The binder covers a patch of strands, loops and a short helical stretch on a cystatin domain-containing protein from the freshwater mussel family Unionidae. All structures and binding outcomes here come from computation, not measurement.

Target sequence, possibly one domain of the protein: MARMCGGIGEEMKPTEKVHSMIAEFREEIEQKTGKNFAEFEALKFASQLVAGTNYFIKIKVGPSECIHVRLYEALPHTHEPVKLNAILEGRKIEDAIDYF

Starting binder, an 81-residue minibinder: SNKRKAFKILVKFFEMLLDNLEAQGYKGYKKWKKIFKKVKKSGDLKEAQKKIEEALNHVKTSEENKKEFLQGVEETIQKYQ

The two are predicted to dock like this:
Amino acid sequence: MARMCGGIGEEMKPTEKVHSMIAEFREEIEQKTGKNFAEFEALKFASQLVAGTNYFIKIKVGPSECIHVRLYEALPHTHEPVKLNAILEGRKIEDAIDYF
Amino acid sequence: SNKRKAFKILVKFFEMLLDNLEAQGYKGYKKWKKIFKKVKKSGDLKEAQKKIEEALNHVKTSEENKKEFLQGVEETIQKYQ
């Protein structure tokens, strides 16, 4: 999904689903960033319904460092796996989750 | 069974709506979580479709996104008739 309509939801405490998703994608995220993170813990997420769901997840990756990732879950009848669509590096723990 | 396969997929549609209602801070989220549990236990495909359509009206998104969502639900039911 290149463009999303409507706003993203509020920042929420991670659910078990969010924790499971980032665990599943940790290897791909580390490969794409070229890093082996010592910490990898979701702090917050927001979602957006867009013919499927975008998840914008703030992940703590160091004492003072986060990344933000965007995962996409397509509508269930497509049977498509969740996809990693974007990574923002170099974020601070206090940074808000914004659309990207 | 074909109806059982369709029902399992509709449960996933309903779960997606619940995830979005929770993330949007919708105050009726707990009510809809209870409705979801009853529908999931019932196994009733028509009731699942009805409640999905009702819940979707509370999700903040475009009318185009709602139409695509409902088309997916309808396609699922038709595929497994």
């Amino acid at each position: 999904m290149a463009r999303m309509c409507g706003g993203i939801g509020e920042e929420m405490k991670p659910t078990e689903k969010v924790h499971s998703m980032i665990a599943e994608f940790r290897e791909e995220i580390e490969q794409k960033t070229g890093k082996n993170f010592a910490e990898f813990e979701a702090l917050k997420f927001a979602s957006q319904l867009v013919a499927g769901t975008n998840y914008f997840i703030k992940i703590k990756v160091g004492p003072s460092e986060c990344i933000h990732v965007r995962l996409y879950e397509a509508l269930p009848h497509t049977h498509e796996p969740v996809k990693l669509n974007a990574i923002l590096e170099g974020r601070k723990i206090e940074d808000a989750i914004d659309y990207f | 069974s074909n109806k059982r396969k369709a029902f399992k997929i509709l449960v996933k549609f309903f779960e997606m709506l619940l995830d979005n209602l929770e993330a949007q801070g919708y105050k009726g989220y707990k009510k809809w979580k209870k409705i979801f549990k009853k529908v999931k236990k019932s196994g009733d495909l028509k009731e699942a479709q009805k409640k999905i359509e009702e819940a979707l009206n509370h999700v903040k998104t475009s009318e185009e996104n709602k139409k695509e969502f409902l088309q997916g639900v309808e396609e699922t039911i038709q595929k497994y008739q």

## Serine at 16

Should the M16S variant be considered a downgrade from the starting design? Yes, a predicted downgrade. In the binder's first helix, Met16 packs against the target's Leu49, Gly52, Glu73, Leu75 and Pro76. Serine yields no reliable complex, probably because it is too small and polar to fill that space.

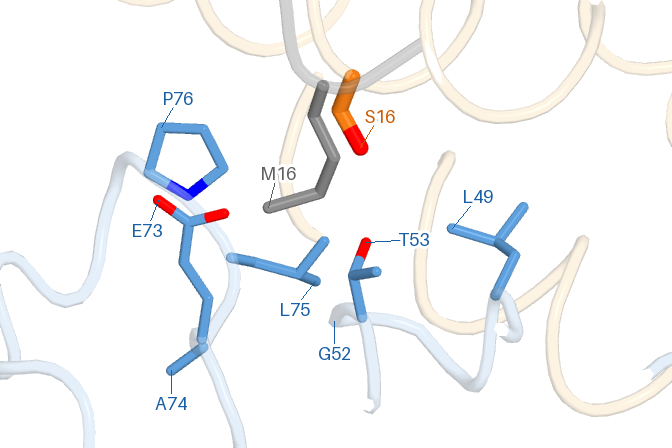
M16S near target Leu49, Leu75 and Pro76, with the old side chain gray, the new one orange and target residues blue. These views use one predicted model apiece and draw its polar contacts as dashes; some don't hold up in repeat predictions, and the text doesn't count them.

## Leucines at 9 and 23

Does the I9L, A23L variant bind more tightly or more loosely? More loosely, by prediction. In the first helix, Ile9 lies against target Pro76, His77 and His79, while Ala23 makes a backbone hydrogen bond with target Glu10. The variant cannot be placed confidently, and neither replacement can be singled out.

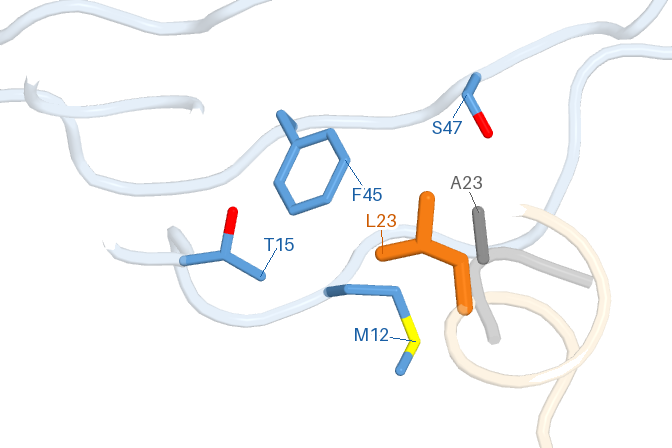
A23L near target Met12, Phe45 and Ser47.

## Leucine at 12

Does binding get worse or better with K12L? Most likely neither, the prediction says. Leucine rests on target Pro76 just as the first helix's Lys12 does, suggesting that this contact needs no positive charge. Binder Asp19 loses its hydrogen bond to target Tyr55 without evident cost.

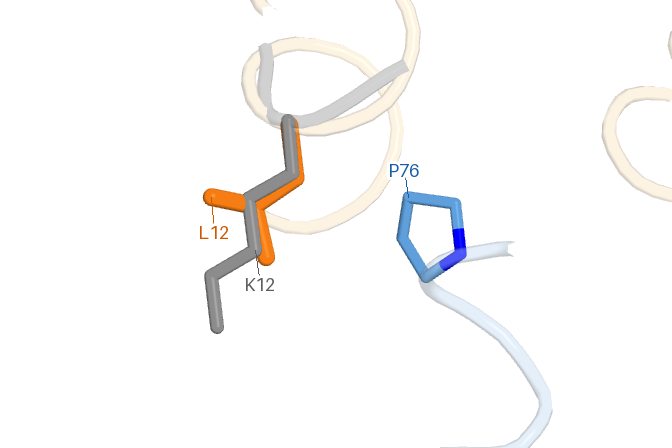
K12L beside target Pro76.

## Histidine at 23

Would A23H be expected to raise or lower binding? Raise it, most likely. Histidine keeps alanine's backbone bond to target Glu10, adds packing on Met12, Phe45 and Ser47, and hydrogen-bonds to Ser47. Its polar ring seems suited to this mix of greasy and hydroxyl-bearing side chains. Although binder Asp19 loses its bond to target Tyr55, this becomes the best design so far.

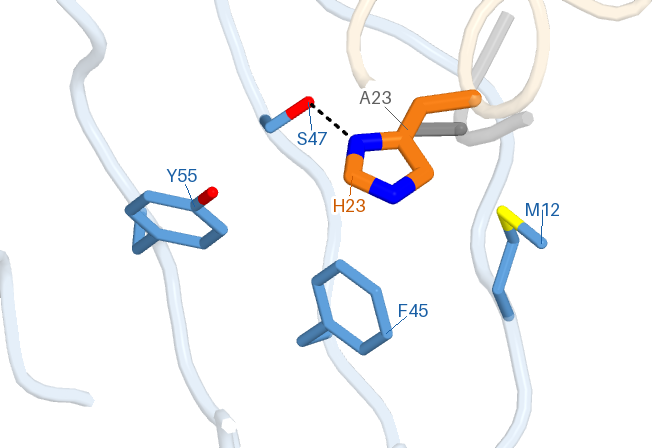
A23H with target Met12, Phe45, Ser47 and Tyr55.

## Glutamate at 56

Is L56E a step down from the best design so far? Yes, a predicted step down. In the binder's third helix, leucine and glutamate both only graze target Leu49, so the contacts do not explain the loss. A charge may be unwelcome in these hydrophobic surroundings.

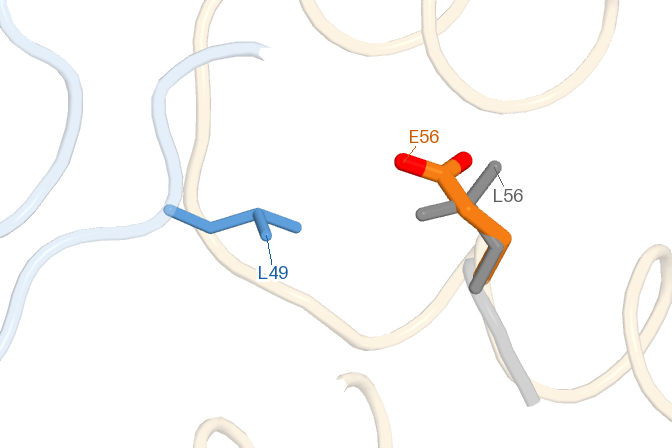
L56E near target Leu49.

## Alanine at 68

Does E68A tighten or loosen binding? It is predicted to tighten it. Glu68, in the binder's fourth helix, presses on target Ala51, whereas alanine only brushes Ala51 and Leu75. Removing a charge from beside nonpolar residues may outweigh the lost packing. E68A is carried forward alongside A23H.

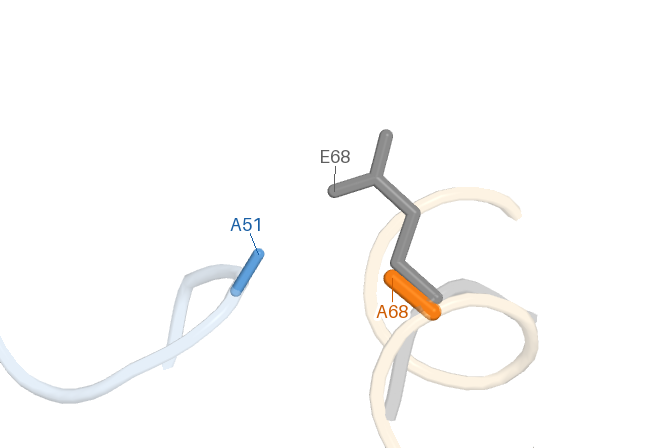
E68A beside target Ala51.

## Lysine at 15, alanine at 23

Is binding worse or better with E15K and H23A together? Much worse, as modelled. Position 15, in the first helix, has no lasting target contact either way. Alanine at 23 keeps only packing on target Phe45, losing Glu10, Met12 and Ser47, and binder Glu22 also leaves Met12. New polar links from binder Asp19 and Asn65 do not compensate. Losing histidine is the likelier cause, though it is not isolated here.

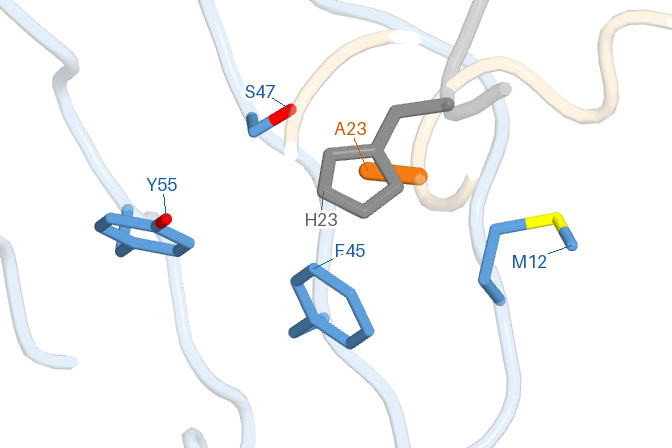
H23A with target Met12, Phe45, Ser47 and Tyr55.

## Arginine at 9

Would I9R raise or lower predicted binding? Lower it sharply. Ile9 packs on target Pro76, His77 and His79, but arginine retains only Pro76, and binder Glu75 loses its hydrogen bond to target His77. A compact, branched hydrocarbon seems to fit these rings better than a long, charged chain.

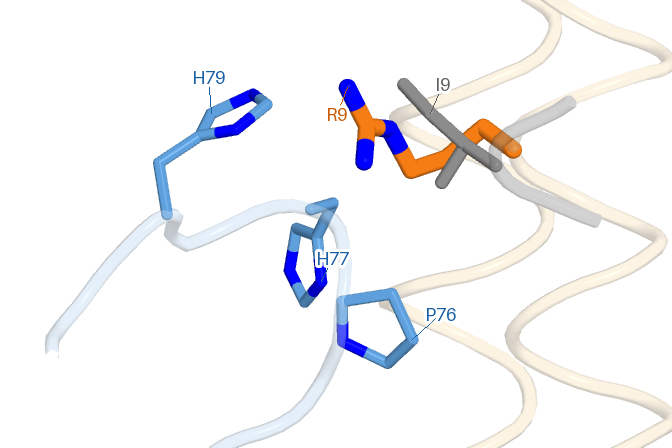
I9R with target Pro76, His77 and His79.

## Isoleucine at 20

Should N20I count as a downgrade? Yes, a large predicted one. Asn20, in the first helix, packs on target Leu49 and hydrogen-bonds to its backbone and to Thr53. Isoleucine touches Ser47, Gln48 and Leu49 but can make neither bond, probably leaving polar target groups without a partner.

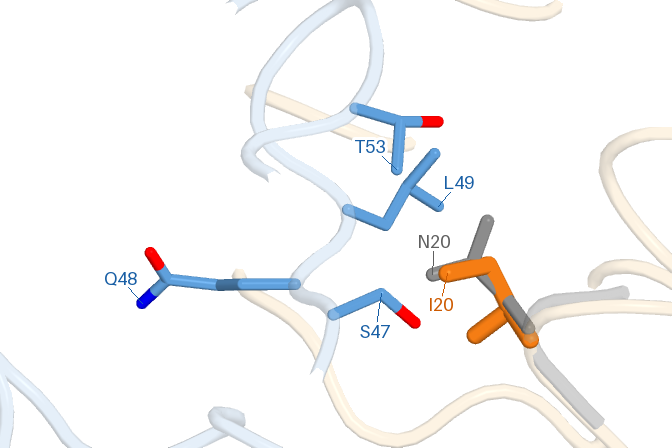
N20I with target Ser47, Gln48, Leu49 and Thr53.

## Phenylalanine at 56, methionine at 69

Does the L56F, F69M variant hold more tightly or more loosely? Far more loosely, in the prediction. Position 56 loses its faint contact with target Leu49. In the fourth helix, methionine keeps Phe69's packing on target Leu49 and Leu75 and adds Ala51. However, binder Met16 leaves target Gly52 and Glu73, and binder Asn20 loses its bond to Leu49. Either replacement could be disturbing the fit.

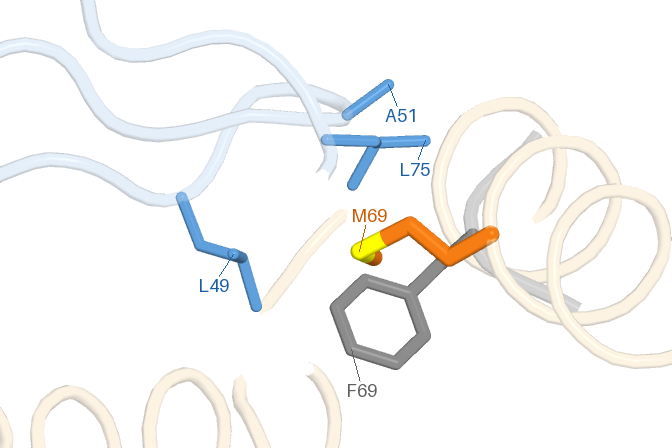
F69M with target Leu49, Ala51 and Leu75.

## Glutamate at 12, histidine at 20

Do K12E and N20H together make binding worse or better? Much better, as computed. Glu12 rests on target Pro76 as lysine does. His20 gives up asparagine's bond to the Leu49 backbone but keeps the one to Thr53, and packs across Ser47, Gln48, Leu49 and Thr53. Binder Asn65 gains a bond to the Leu49 backbone, while Met16 leaves Leu49 and Glu73. Broader packing with polar bonding may explain the gain, but neither replacement is tested alone. Both are carried forward.

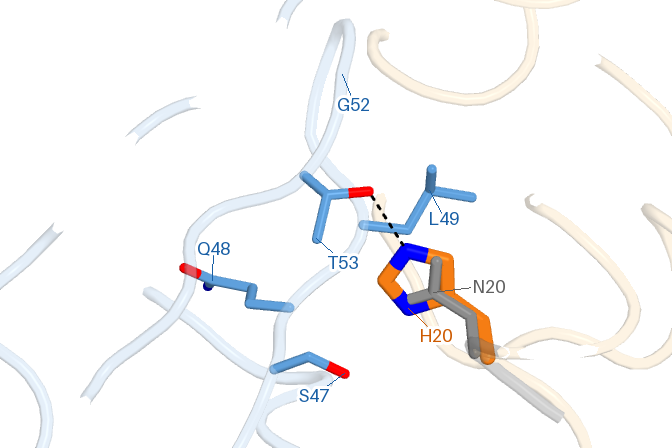
N20H with target Ser47, Gln48, Leu49 and Thr53.

## Valine at 23

Would H23V be expected to raise or lower binding? Lower it, by a wide margin. Valine preserves the contacts with target Glu10, Met12 and Phe45 but loses both packing and hydrogen bonding at Ser47. Binder Gln24 also loses its bond to target Gly7, though Asn65 gains one to Ala51. Hydrophobic contact alone appears insufficient here.

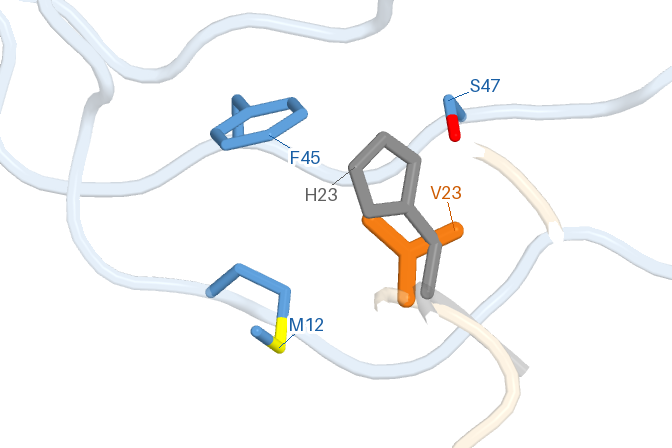
H23V with target Met12, Phe45 and Ser47.

## Glutamate at 24

Is Q24E a downgrade? Yes, by prediction. Gln24, in the first helix, hydrogen-bonds to the backbone of target Gly7, while glutamate merely skims Gly7, Gly9 and Glu10. It lacks glutamine's hydrogen-bond donor and brings negative charge near Glu10, either of which could hurt.

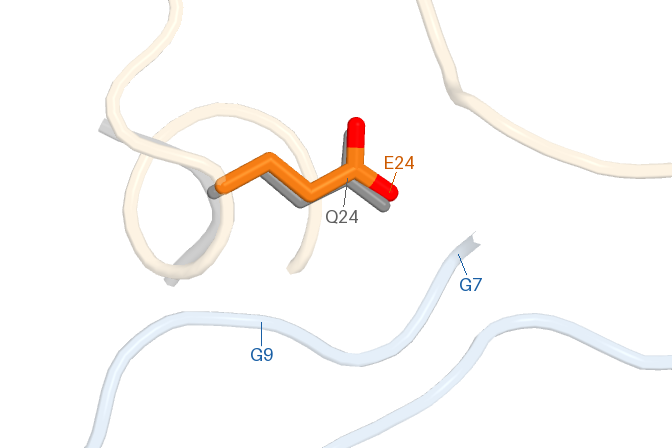
Q24E near target Gly7 and Gly9.

## Isoleucine at 56

Does L56I bind more tightly or more loosely? Neither; it is predicted to bind about as well. Leucine's glancing touch on target Leu49 disappears, so that contact seems to matter little. Unlike glutamate, isoleucine preserves the position's hydrophobic character. Leu56 stays.

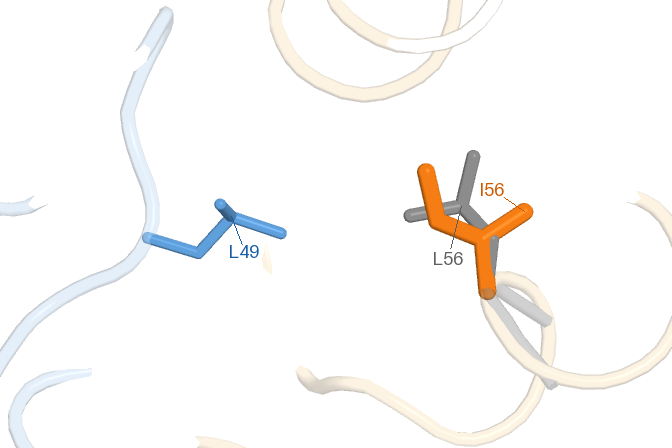
L56I near target Leu49.

## Alanine at 61

Does modelled binding get worse or better with T61A? Most likely neither. Alanine in this binder loop still packs on target Leu49, but the hydrogen bonds from Thr61 and Asn65 to the Leu49 backbone vanish. They appear dispensable, though Thr61 is retained.

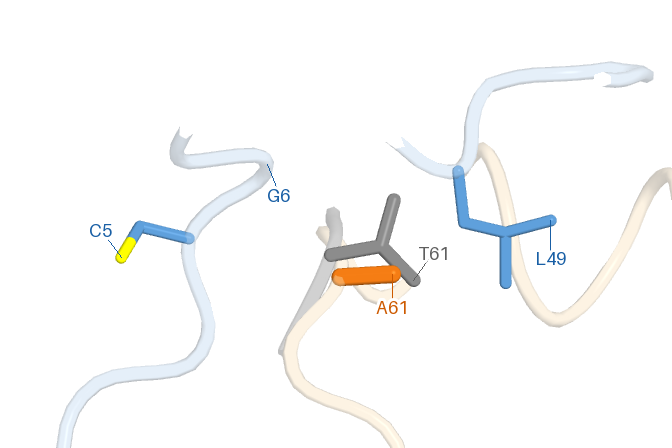
T61A with target Cys5, Gly6 and Leu49.

## Asparagine at 20, valine at 23

Would H20N with H23V raise or lower expected binding? Lower it greatly. The two histidines cover the target strand around Ser47 and hydrogen-bond to Thr53 and Ser47, and without them no dependable binding arrangement emerges. H23V alone already brings a large predicted loss, so the share due to H20N is unclear.

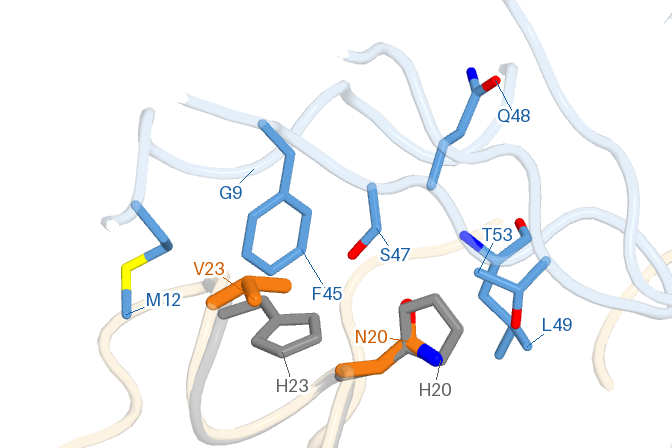
H20N and H23V with target Met12, Phe45, Ser47, Leu49 and Thr53.

## Methionines at 13 and 60

Is the F13M, K60M variant a downgrade? Yes, a large predicted one. Phe13, in the first helix, packs on target Leu75, Pro76 and His77, and methionine loses His77. Loop position 60 loses a faint touch on target Gly7. Binder Glu75 no longer bonds to His77, and binder His20 leaves Ser47. The missing aromatic ring is a plausible cause, but the replacements are not separated.

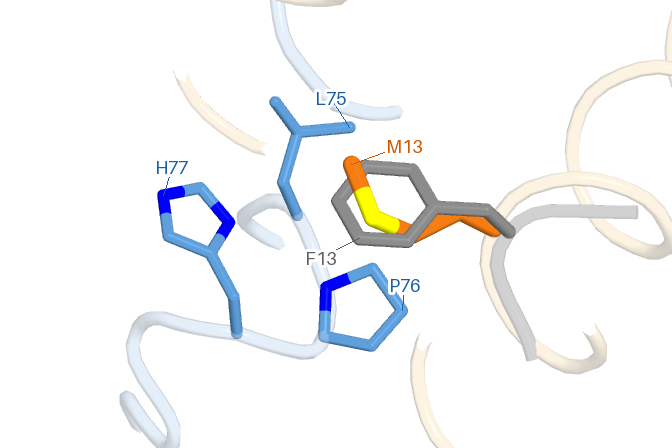
F13M with target Leu75, Pro76 and His77.

## What this target wants

The best design overall carries K12E, N20H, A23H and E68A. It has a confidently modelled interface and is predicted to bind far better than the start.

Final binder: SNKRKAFKILVEFFEMLLDHLEHQGYKGYKKWKKIFKKVKKSGDLKEAQKKIEEALNHVKTSEENKKAFLQGVEETIQKYQ

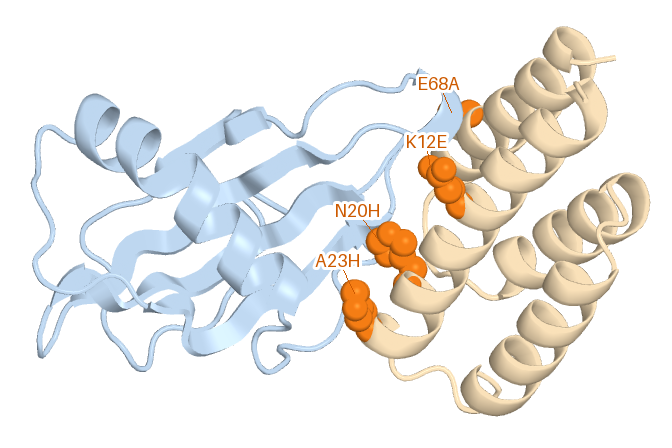
The final complex, with the target pale blue, the binder pale orange and side chains that differ from the start as orange spheres.

The predictions favor a first helix that offers two kinds of chemistry. Hydrophobic Ile9, Phe13 and Met16 cover the target's stretch from Leu75 to His79. Further along, His20 and His23 combine packing with hydrogen bonds to target Thr53 and Ser47, and neutral Gln24 bonds to the Gly7 backbone. Beside this helix, binder Val59 and Phe69 pack on target Leu49, and a small, uncharged residue is favored at 68.

Binder positions 12 and 61 look tolerant, and 56 accepts leucine or isoleucine. The predictions disfavor arginine at 9, serine at 16, glutamate at 24 or 56, and side chains at 20 or 23 that cannot form hydrogen bonds.